Designing a nanobody against Neisseria ribonuclease P protein

The binder covered a patch of β-strands on the protein component of Neisseria ribonuclease P, along with nearby loops and part of a helix. The strands offered hydrophobic side chains and backbone hydrogen-bonding groups, with lysines and arginines around them. The binder was a 126-residue nanobody, and both chains are numbered sequentially as shown, not by an antibody scheme.

Target sequence (possibly one domain of the protein): MQVLQSDINPYGHARLGLVVGKKAAKRANERNYMKRVIREWFRCHKNELPPRDFVVRVKQRFDRSSFTEARRELAQLMLSQKS

Starting nanobody: EVQLQASGGGLVQAGGSLRLSCAASGRTSRIATMAWFRQAPGKEREFVTAILWKFGITSYTDSVKGRFTISRDNAKNTVYLEMNSLKPEDTAVYYCATSLELIDGDDGRESYYSYWGQGTQVTVSS

Predicted complex (target, then binder):
Amino acid sequence: MQVLQSDINPYGHARLGLVVGKKAAKRANERNYMKRVIREWFRCHKNELPPRDFVVRVKQRFDRSSFTEARRELAQLMLSQKS
Amino acid sequence: EVQLQASGGGLVQAGGSLRLSCAASGRTSRIATMAWFRQAPGKEREFVTAILWKFGITSYTDSVKGRFTISRDNAKNTVYLEMNSLKPEDTAVYYCATSLELIDGDDGRESYYSYWGQGTQVTVSS
Repeated sequence: MQVLQSDINPYGHARLGLVVGKKAAKRANERNYMKRVIREWFRCHKNELPPRDFVVRVKQRFDRSSFTEARRELAQLMLSQKS
Repeated sequence: EVQLQASGGGLVQAGGSLRLSCAASGRTSRIATMAWFRQAPGKEREFVTAILWKFGITSYTDSVKGRFTISRDNAKNTVYLEMNSLKPEDTAVYYCATSLELIDGDDGRESYYSYWGQGTQVTVSS
């Protein structure tokens, strides 16, 4: 996965955009699964994020068998290892 | 609160090129996504391309990949659509649209876009 972020936004809270293209998965249900996993992570961790816009780009398909690994990677990228 | 003005349409022969412009005015500082849609006669309006304004990330419908390029000019609050290798099936009214929300980069649903321009006619003759 790749995460991009903006400067501080004027909304006072983190916002999420997703890029999950057919290069990551050809089937819509596979793309929708990955979007759901990322959106649920974001919903649960939004208060830990700075008030920036975040875009998550999925480059490689993940599924149920790689769910735990995908969430670990997402956490590392979204939190940017900030203290 | 955002007003959009699309321009640059015209008549061109197949294989030709056109550049469309979409100028935004009003409360433009909160624009998050800008897109181009098109509507051919007798058909429903369809997604063509979008740009996530702050990020410069672009997406394209499959039929225009490699031929069309969306770009922006932040200073002028303007989005461009450079159309090359035009085909008769590209004939349509082209609409620009914008949203204050971050739209999924590959999601072309019209309902996500709150502000729309009047449209500009593109006609490609064979």

Every structure and binding effect described here was computed, not measured. A script made each candidate by substituting residues in the best design so far, the baseline, against which it was then compared.

1. F55M replaced a CDR2 phenylalanine that lay against target residues L4, Q5, S6, D53 and V55. The candidate ranked far lower. It could not be placed on the target with confidence, suggesting that a flexible methionine was a poor stand-in for the flat ring.

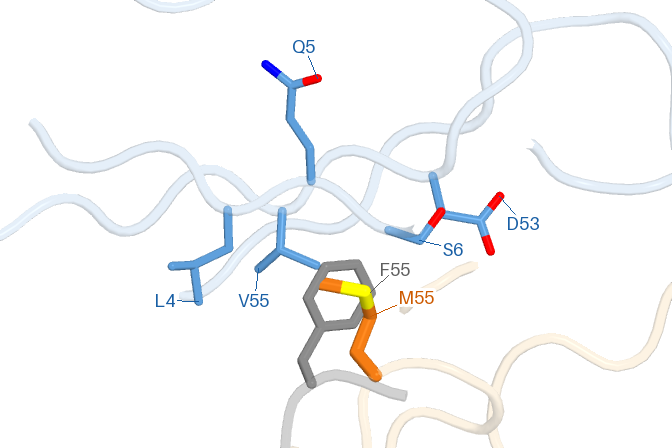
F55M beside target L4, Q5, S6, D53 and V55, with the old side chain in gray, the new one in orange and target residues in blue. Here and below, any dashes link polar atoms that lie close in one sampled model; the text counts only contacts that most of the models share.

2. F55Y added a hydroxyl to the same ring, while I57V shortened a CDR2 neighbor that touched target L4 and V55. Predicted binding was greatly reduced. No reliable bound arrangement emerged, and this candidate alone could not show which substitution was responsible.

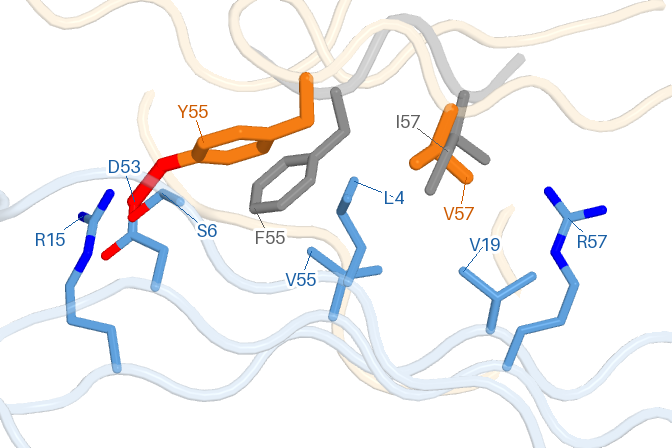
F55Y and I57V with target L4, S6, R15, V19, D53, V55 and R57.

3. G105L gave a side chain to a CDR3 glycine whose backbone hydrogen-bonded to that of target L18. The modelled interface improved, and this became the baseline. The bond to L18 remained, and binder D106 gained hydrogen bonds to the backbone of target V20 and G21. Replacing a flexible glycine with leucine may have steadied the loop along the target strand.

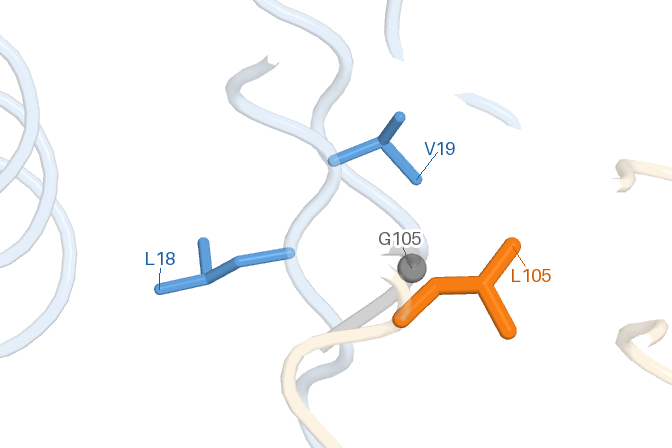
G105L next to target L18 and V19.

4. L52R put a positive charge in place of a CDR2 leucine resting on target V55. Predicted affinity was much lower. The binding geometry became uncertain, plausibly because arginine suited neither this nonpolar spot nor its basic surroundings.

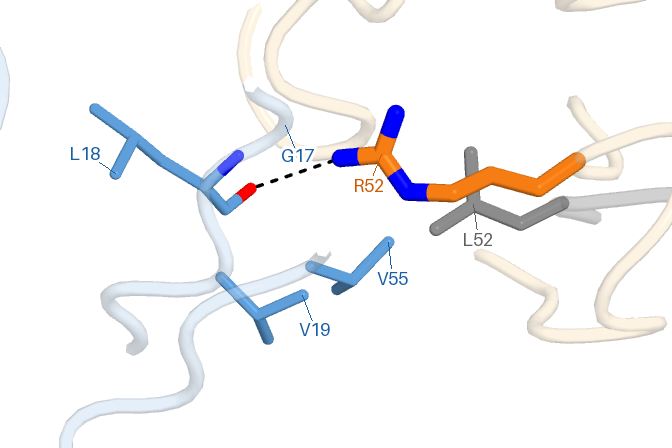
L52R with target G17, L18, V19 and V55.

5. E101D shortened a CDR3 glutamate that only grazed target R15. The substitution was predicted to be neutral and was not kept. Aspartate offered the same charge and similarly faint contact.

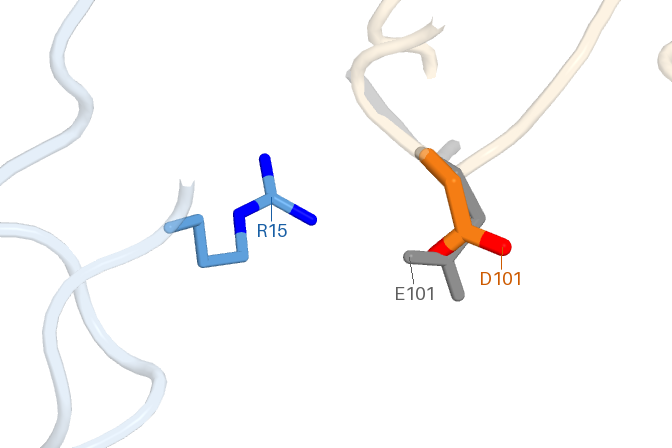
E101D near target R15.

6. F55Y, this time alone, altered the ring that sat on target L4, Q5, S6, D53 and V55. The modelled interface deteriorated sharply. With no dependable placement of the binder, the tyrosine was enough to account for candidate 2. The site may have lacked room or a hydrogen-bond partner for the hydroxyl.

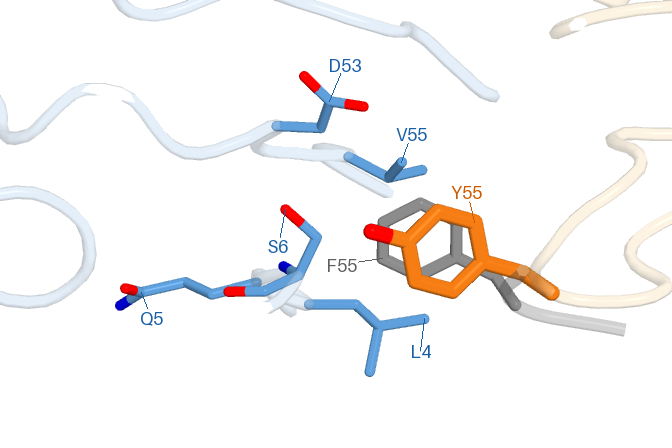
F55Y among target L4, Q5, S6, D53 and V55.

7. L105I changed the branching of the residue that shared a backbone hydrogen bond with target L18. Predicted binding was essentially unchanged, so leucine stayed. Isoleucine only brushed L18, and the binder lost the D62 and D104 salt bridges to target K22 and R39. Binder D106 lost its bond to target V20 but gained contact with G21. These contacts do not explain why the losses cost so little.

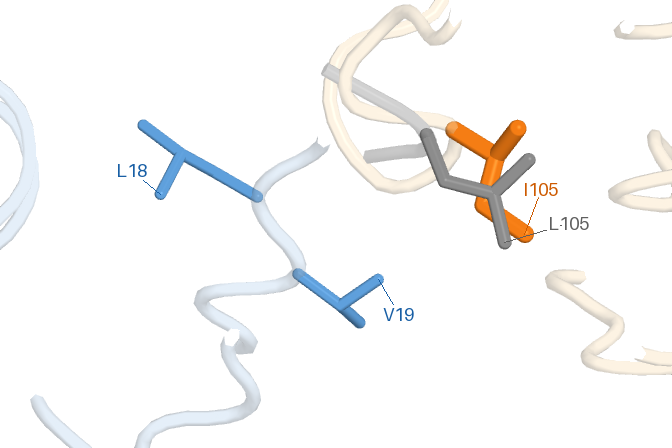
L105I beside target L18 and V19.

8. L52F introduced an aromatic ring where leucine touched target V55. This candidate ranked higher and took over as the baseline. Phenylalanine reached target G17 as well as V55, and binder I103 gained a backbone hydrogen bond with target L18. Binder I57 and D106 also settled against target V55 and G21, respectively. Glycine leaves an open space on a strand's face, which the ring probably covered better than leucine could.

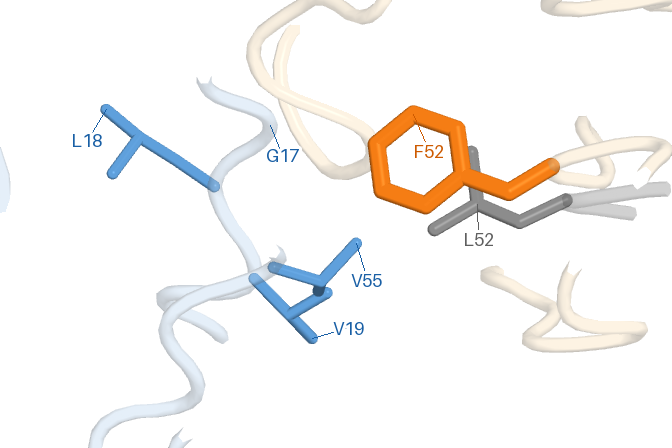
L52F with target G17, L18, V19 and V55.

9. R30I replaced a CDR1 arginine that leaned on target Y11. The ranking hardly moved, and arginine was retained. Isoleucine made only glancing contact with Y11, so this peripheral interaction seemed to contribute little.

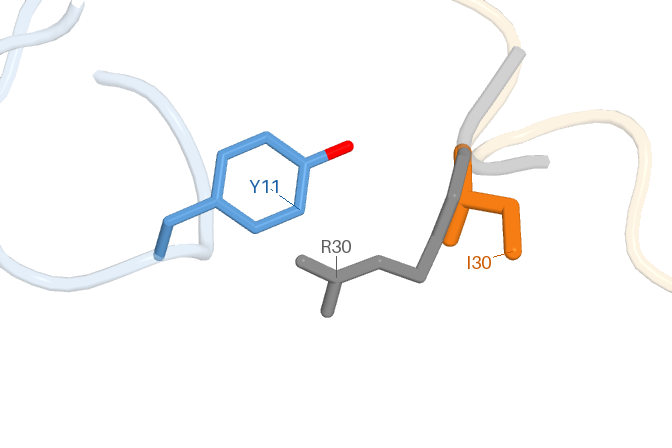
R30I near target Y11.

10. S99T and L100N changed adjacent CDR3 residues: S99 had no persistent target contact, and L100 hydrogen-bonded through its backbone to target R15. Together they were predicted to be beneficial, and both entered the baseline. T99 still had no lasting contact and N100 kept the bond, but binder K54 no longer sat close to the like-charged R15. A shift in the loops may have eased that repulsion, though neither substitution could be credited alone.

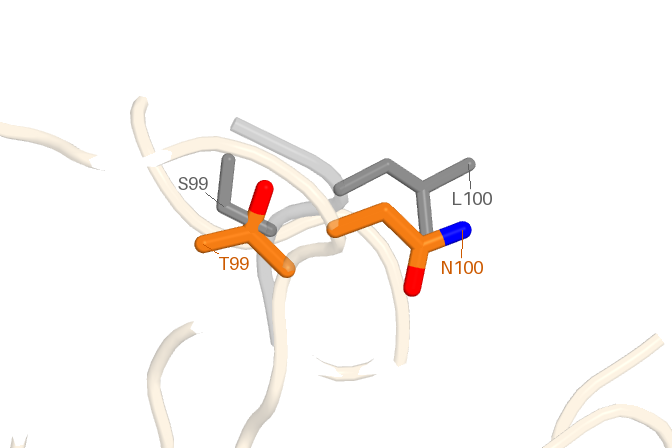
S99T and L100N, with no target residue close enough to be drawn.

11. I103V and L105A trimmed two CDR3 residues that paired through their backbones with target L18; L105 by now also rested on target V19. Predicted affinity was far lower. The backbone bonds survived, but the V19 contact vanished and binder D106 lost its hold on target G21. New contacts from binder I57 to target R57, and from D106 to target K35, did not compensate. Lost hydrophobic bulk was a plausible cause, although the two substitutions were not separated.

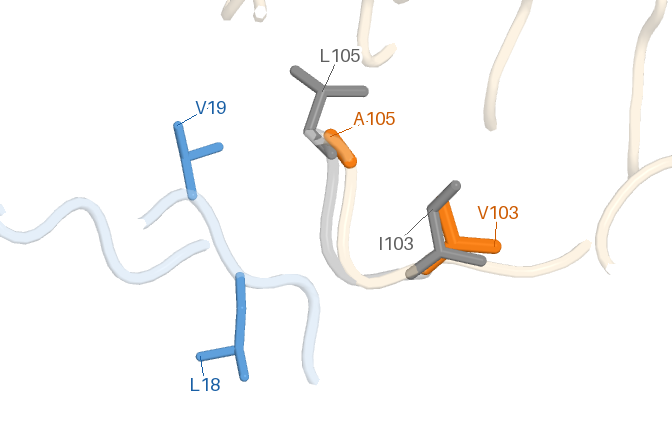
I103V and L105A alongside target L18 and V19.

12. F52N put a small polar residue in place of the ring that now covered target G17, V19 and V55. The modelled interface deteriorated badly. Asparagine scarcely reached V55, and binder F55 lost contact with target D53. The amide was probably too short and too polar for this patch.

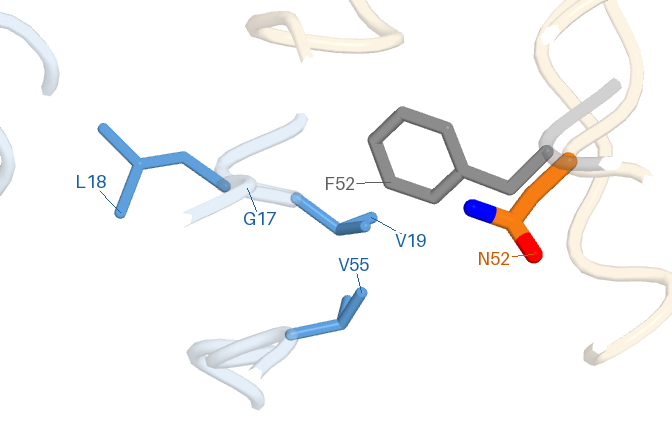
F52N with target G17, L18, V19 and V55.

13. F52L restored the starting leucine at the position contacting target G17, V19 and V55. The reversion was predicted to be strongly deleterious. Leucine touched only V55. Binder I103 lost its backbone bond to target L18, while I57 and D104 lost their packing on target V55 and L18, respectively. This largely mirrored candidate 8, suggesting that the ring also helped seat CDR3.

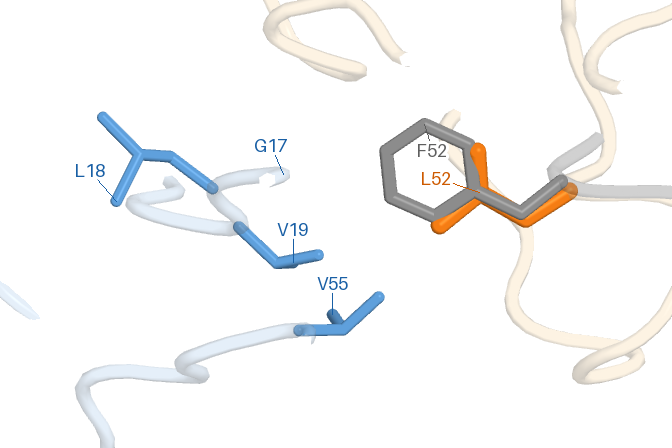
F52L with target G17, L18, V19 and V55.

14. D104E lengthened an aspartate that touched target L18 and K35 and formed a salt bridge with R39, while L105F enlarged the leucine against target L18 and V19. The pair ranked much lower. Yet E104 formed salt bridges with both K35 and R39, and F105 preserved the leucine's contacts. The contacts leave the drop unexplained, and it could not be assigned to either substitution.

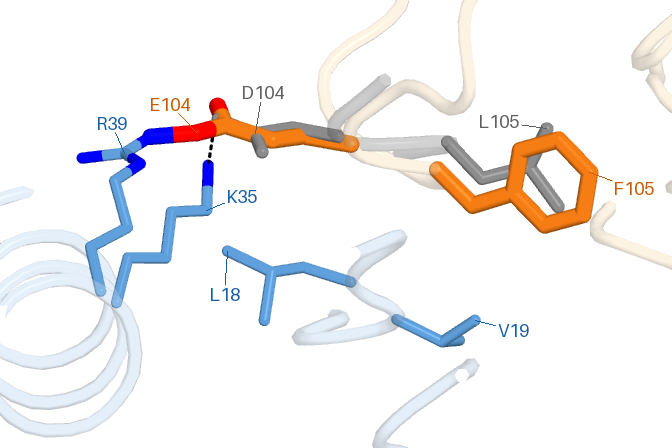
D104E and L105F with target L18, V19, K35 and R39.

15. I57A removed most of a side chain lying on target L4 and V55. Predicted affinity stayed about level, and the baseline stood. Alanine lay just within reach of target V19 and R57, and binder D104 lost its packing on target L18. Bulk at position 57 appeared dispensable.

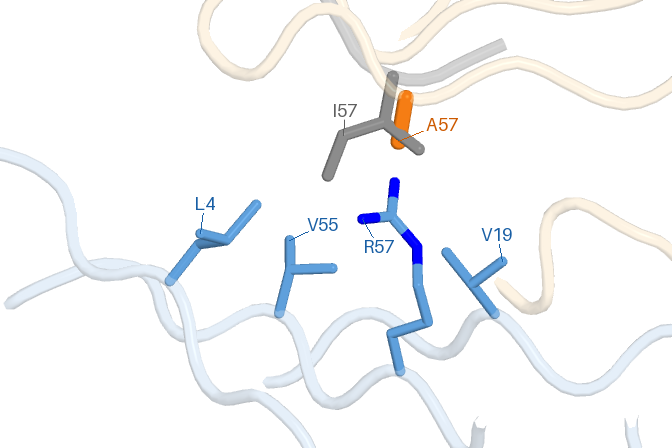
I57A with target L4, V19, V55 and R57.

16. E101D shortened a glutamate that now formed a salt bridge with target R15, and D107E lengthened a CDR3 aspartate that skimmed target K35. The combination was predicted to be neutral, and neither was adopted. D101 gave up its salt bridge as E107 made one with K35. The changes may have cancelled, or both interactions may have been minor.

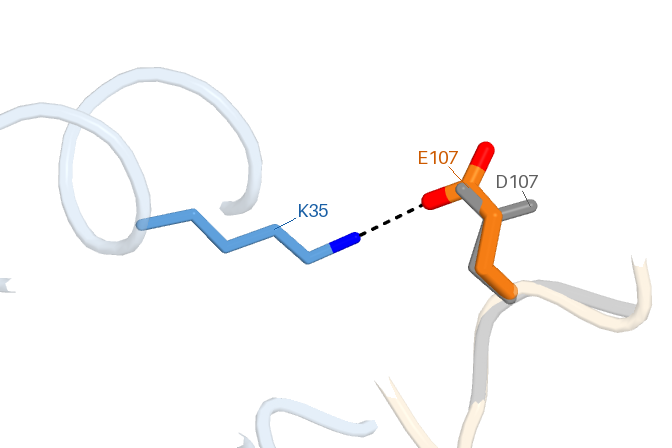
D107E near target K35.

17. F55K placed a lysine where phenylalanine met target L4, Q5, S6, D53 and V55. Predicted binding fell steeply. Lysine hydrogen-bonded to the backbone of Q5 but reproduced none of the ring's packing, and formed no salt bridge with D53. As with methionine and tyrosine, the result pointed to a need for a flat, wholly nonpolar side chain.

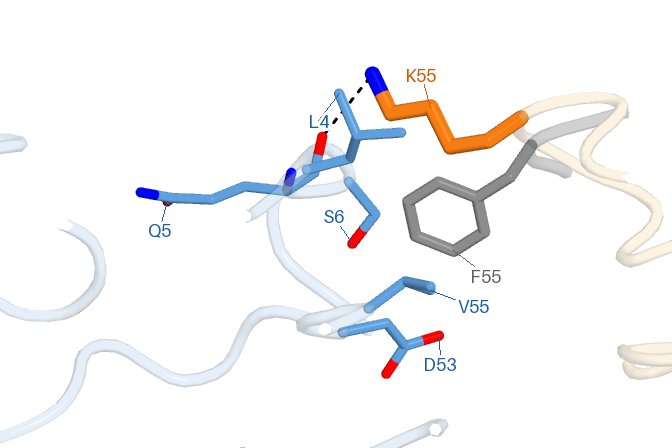
F55K among target L4, Q5, S6, D53 and V55.

18. L102I reshaped a CDR3 leucine nestled against target R15, L16, G17 and D53. The candidate ranked about level with the baseline, which was kept. Isoleucine held on to R15 and G17 and traded the others for target V55. Binder R30 and I57 picked up target P10 and V19, respectively, while D106 lost its packing on target G21. The site seemed to accept either aliphatic shape.

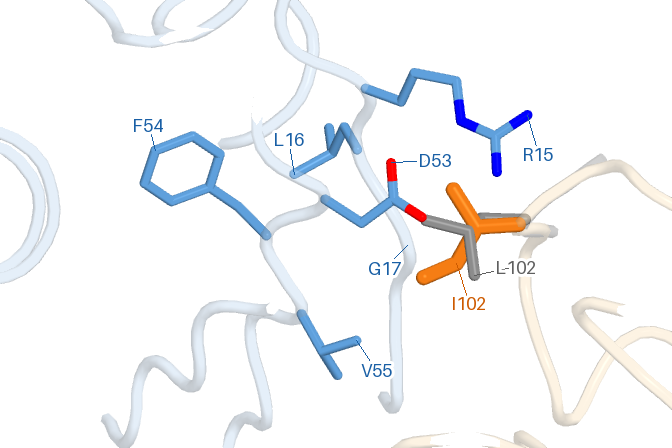
L102I with target R15, L16, G17, D53, F54 and V55.

19. I103F and L105Y put aromatic rings on the two residues backbone-bonded to target L18, with L105 also touching target V19. Predicted affinity dropped a long way. Both positions kept those contacts, but binder F52 lost target G17 and binder D106 lost its bond to target V20. One or both rings may have crowded neighboring residues out of place.

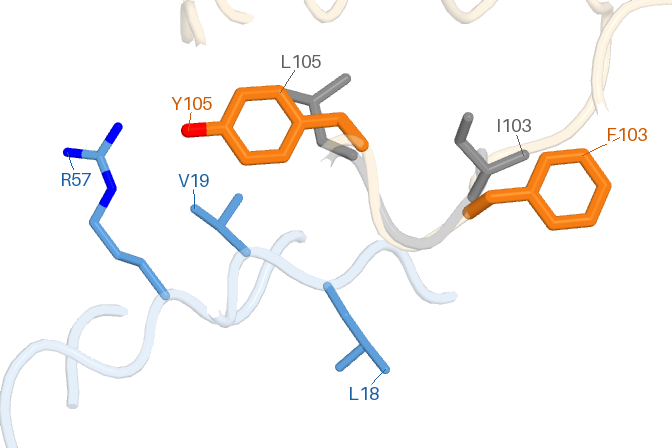
I103F and L105Y with target L18, V19 and R57.

The best design overall was candidate 10, carrying L52F, S99T, L100N and G105L. It ranked far higher than the starting nanobody, and its interface was modelled with confidence.

Final nanobody: EVQLQASGGGLVQAGGSLRLSCAASGRTSRIATMAWFRQAPGKEREFVTAIFWKFGITSYTDSVKGRFTISRDNAKNTVYLEMNSLKPEDTAVYYCATTNELIDLDDGRESYYSYWGQGTQVTVSS

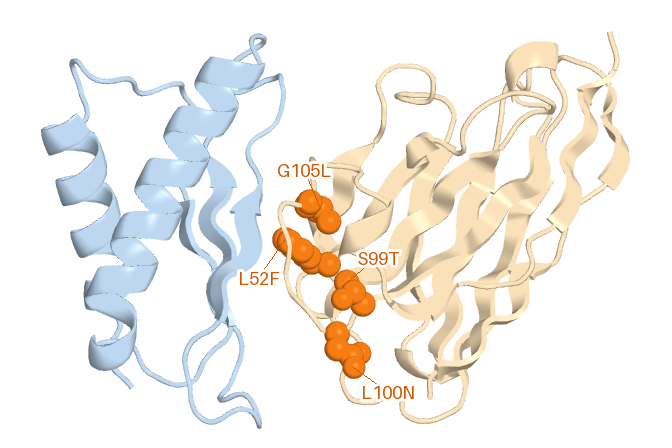
The whole final complex, with the target in pale blue, the binder in pale orange and side chains that differ from the start as orange spheres.

The predictions favor two phenylalanines in the binder's CDR2: F52 over target G17, V19 and V55, and F55 against target L4, Q5, S6, D53 and V55. Every replacement of either ring greatly reduced predicted binding, so aliphatic, polar and positively charged side chains look best avoided there, as does tyrosine at 55.

In CDR3, they favor a stretch that follows the target strand, with binder I103 and L105 backbone-bonded to target L18 and binder D106 bonded to the backbone of target V20 and G21. Leucine or isoleucine suited binder positions 102 and 105, and T99 with N100 was favored as a pair. Shrinking 103 and 105 together, making both aromatic, or combining E104 with F105 was strongly disfavored.

Around this core, binder D62, E101 and D104 met target K22, R15 and R39, and binder K54 met target D53. The predictions favor keeping positive charge away from target R15, if tentatively, but no candidate gained in rank by adding a salt bridge. Binder positions 30, 57, 101 and 107 looked more forgiving than the hydrophobic center.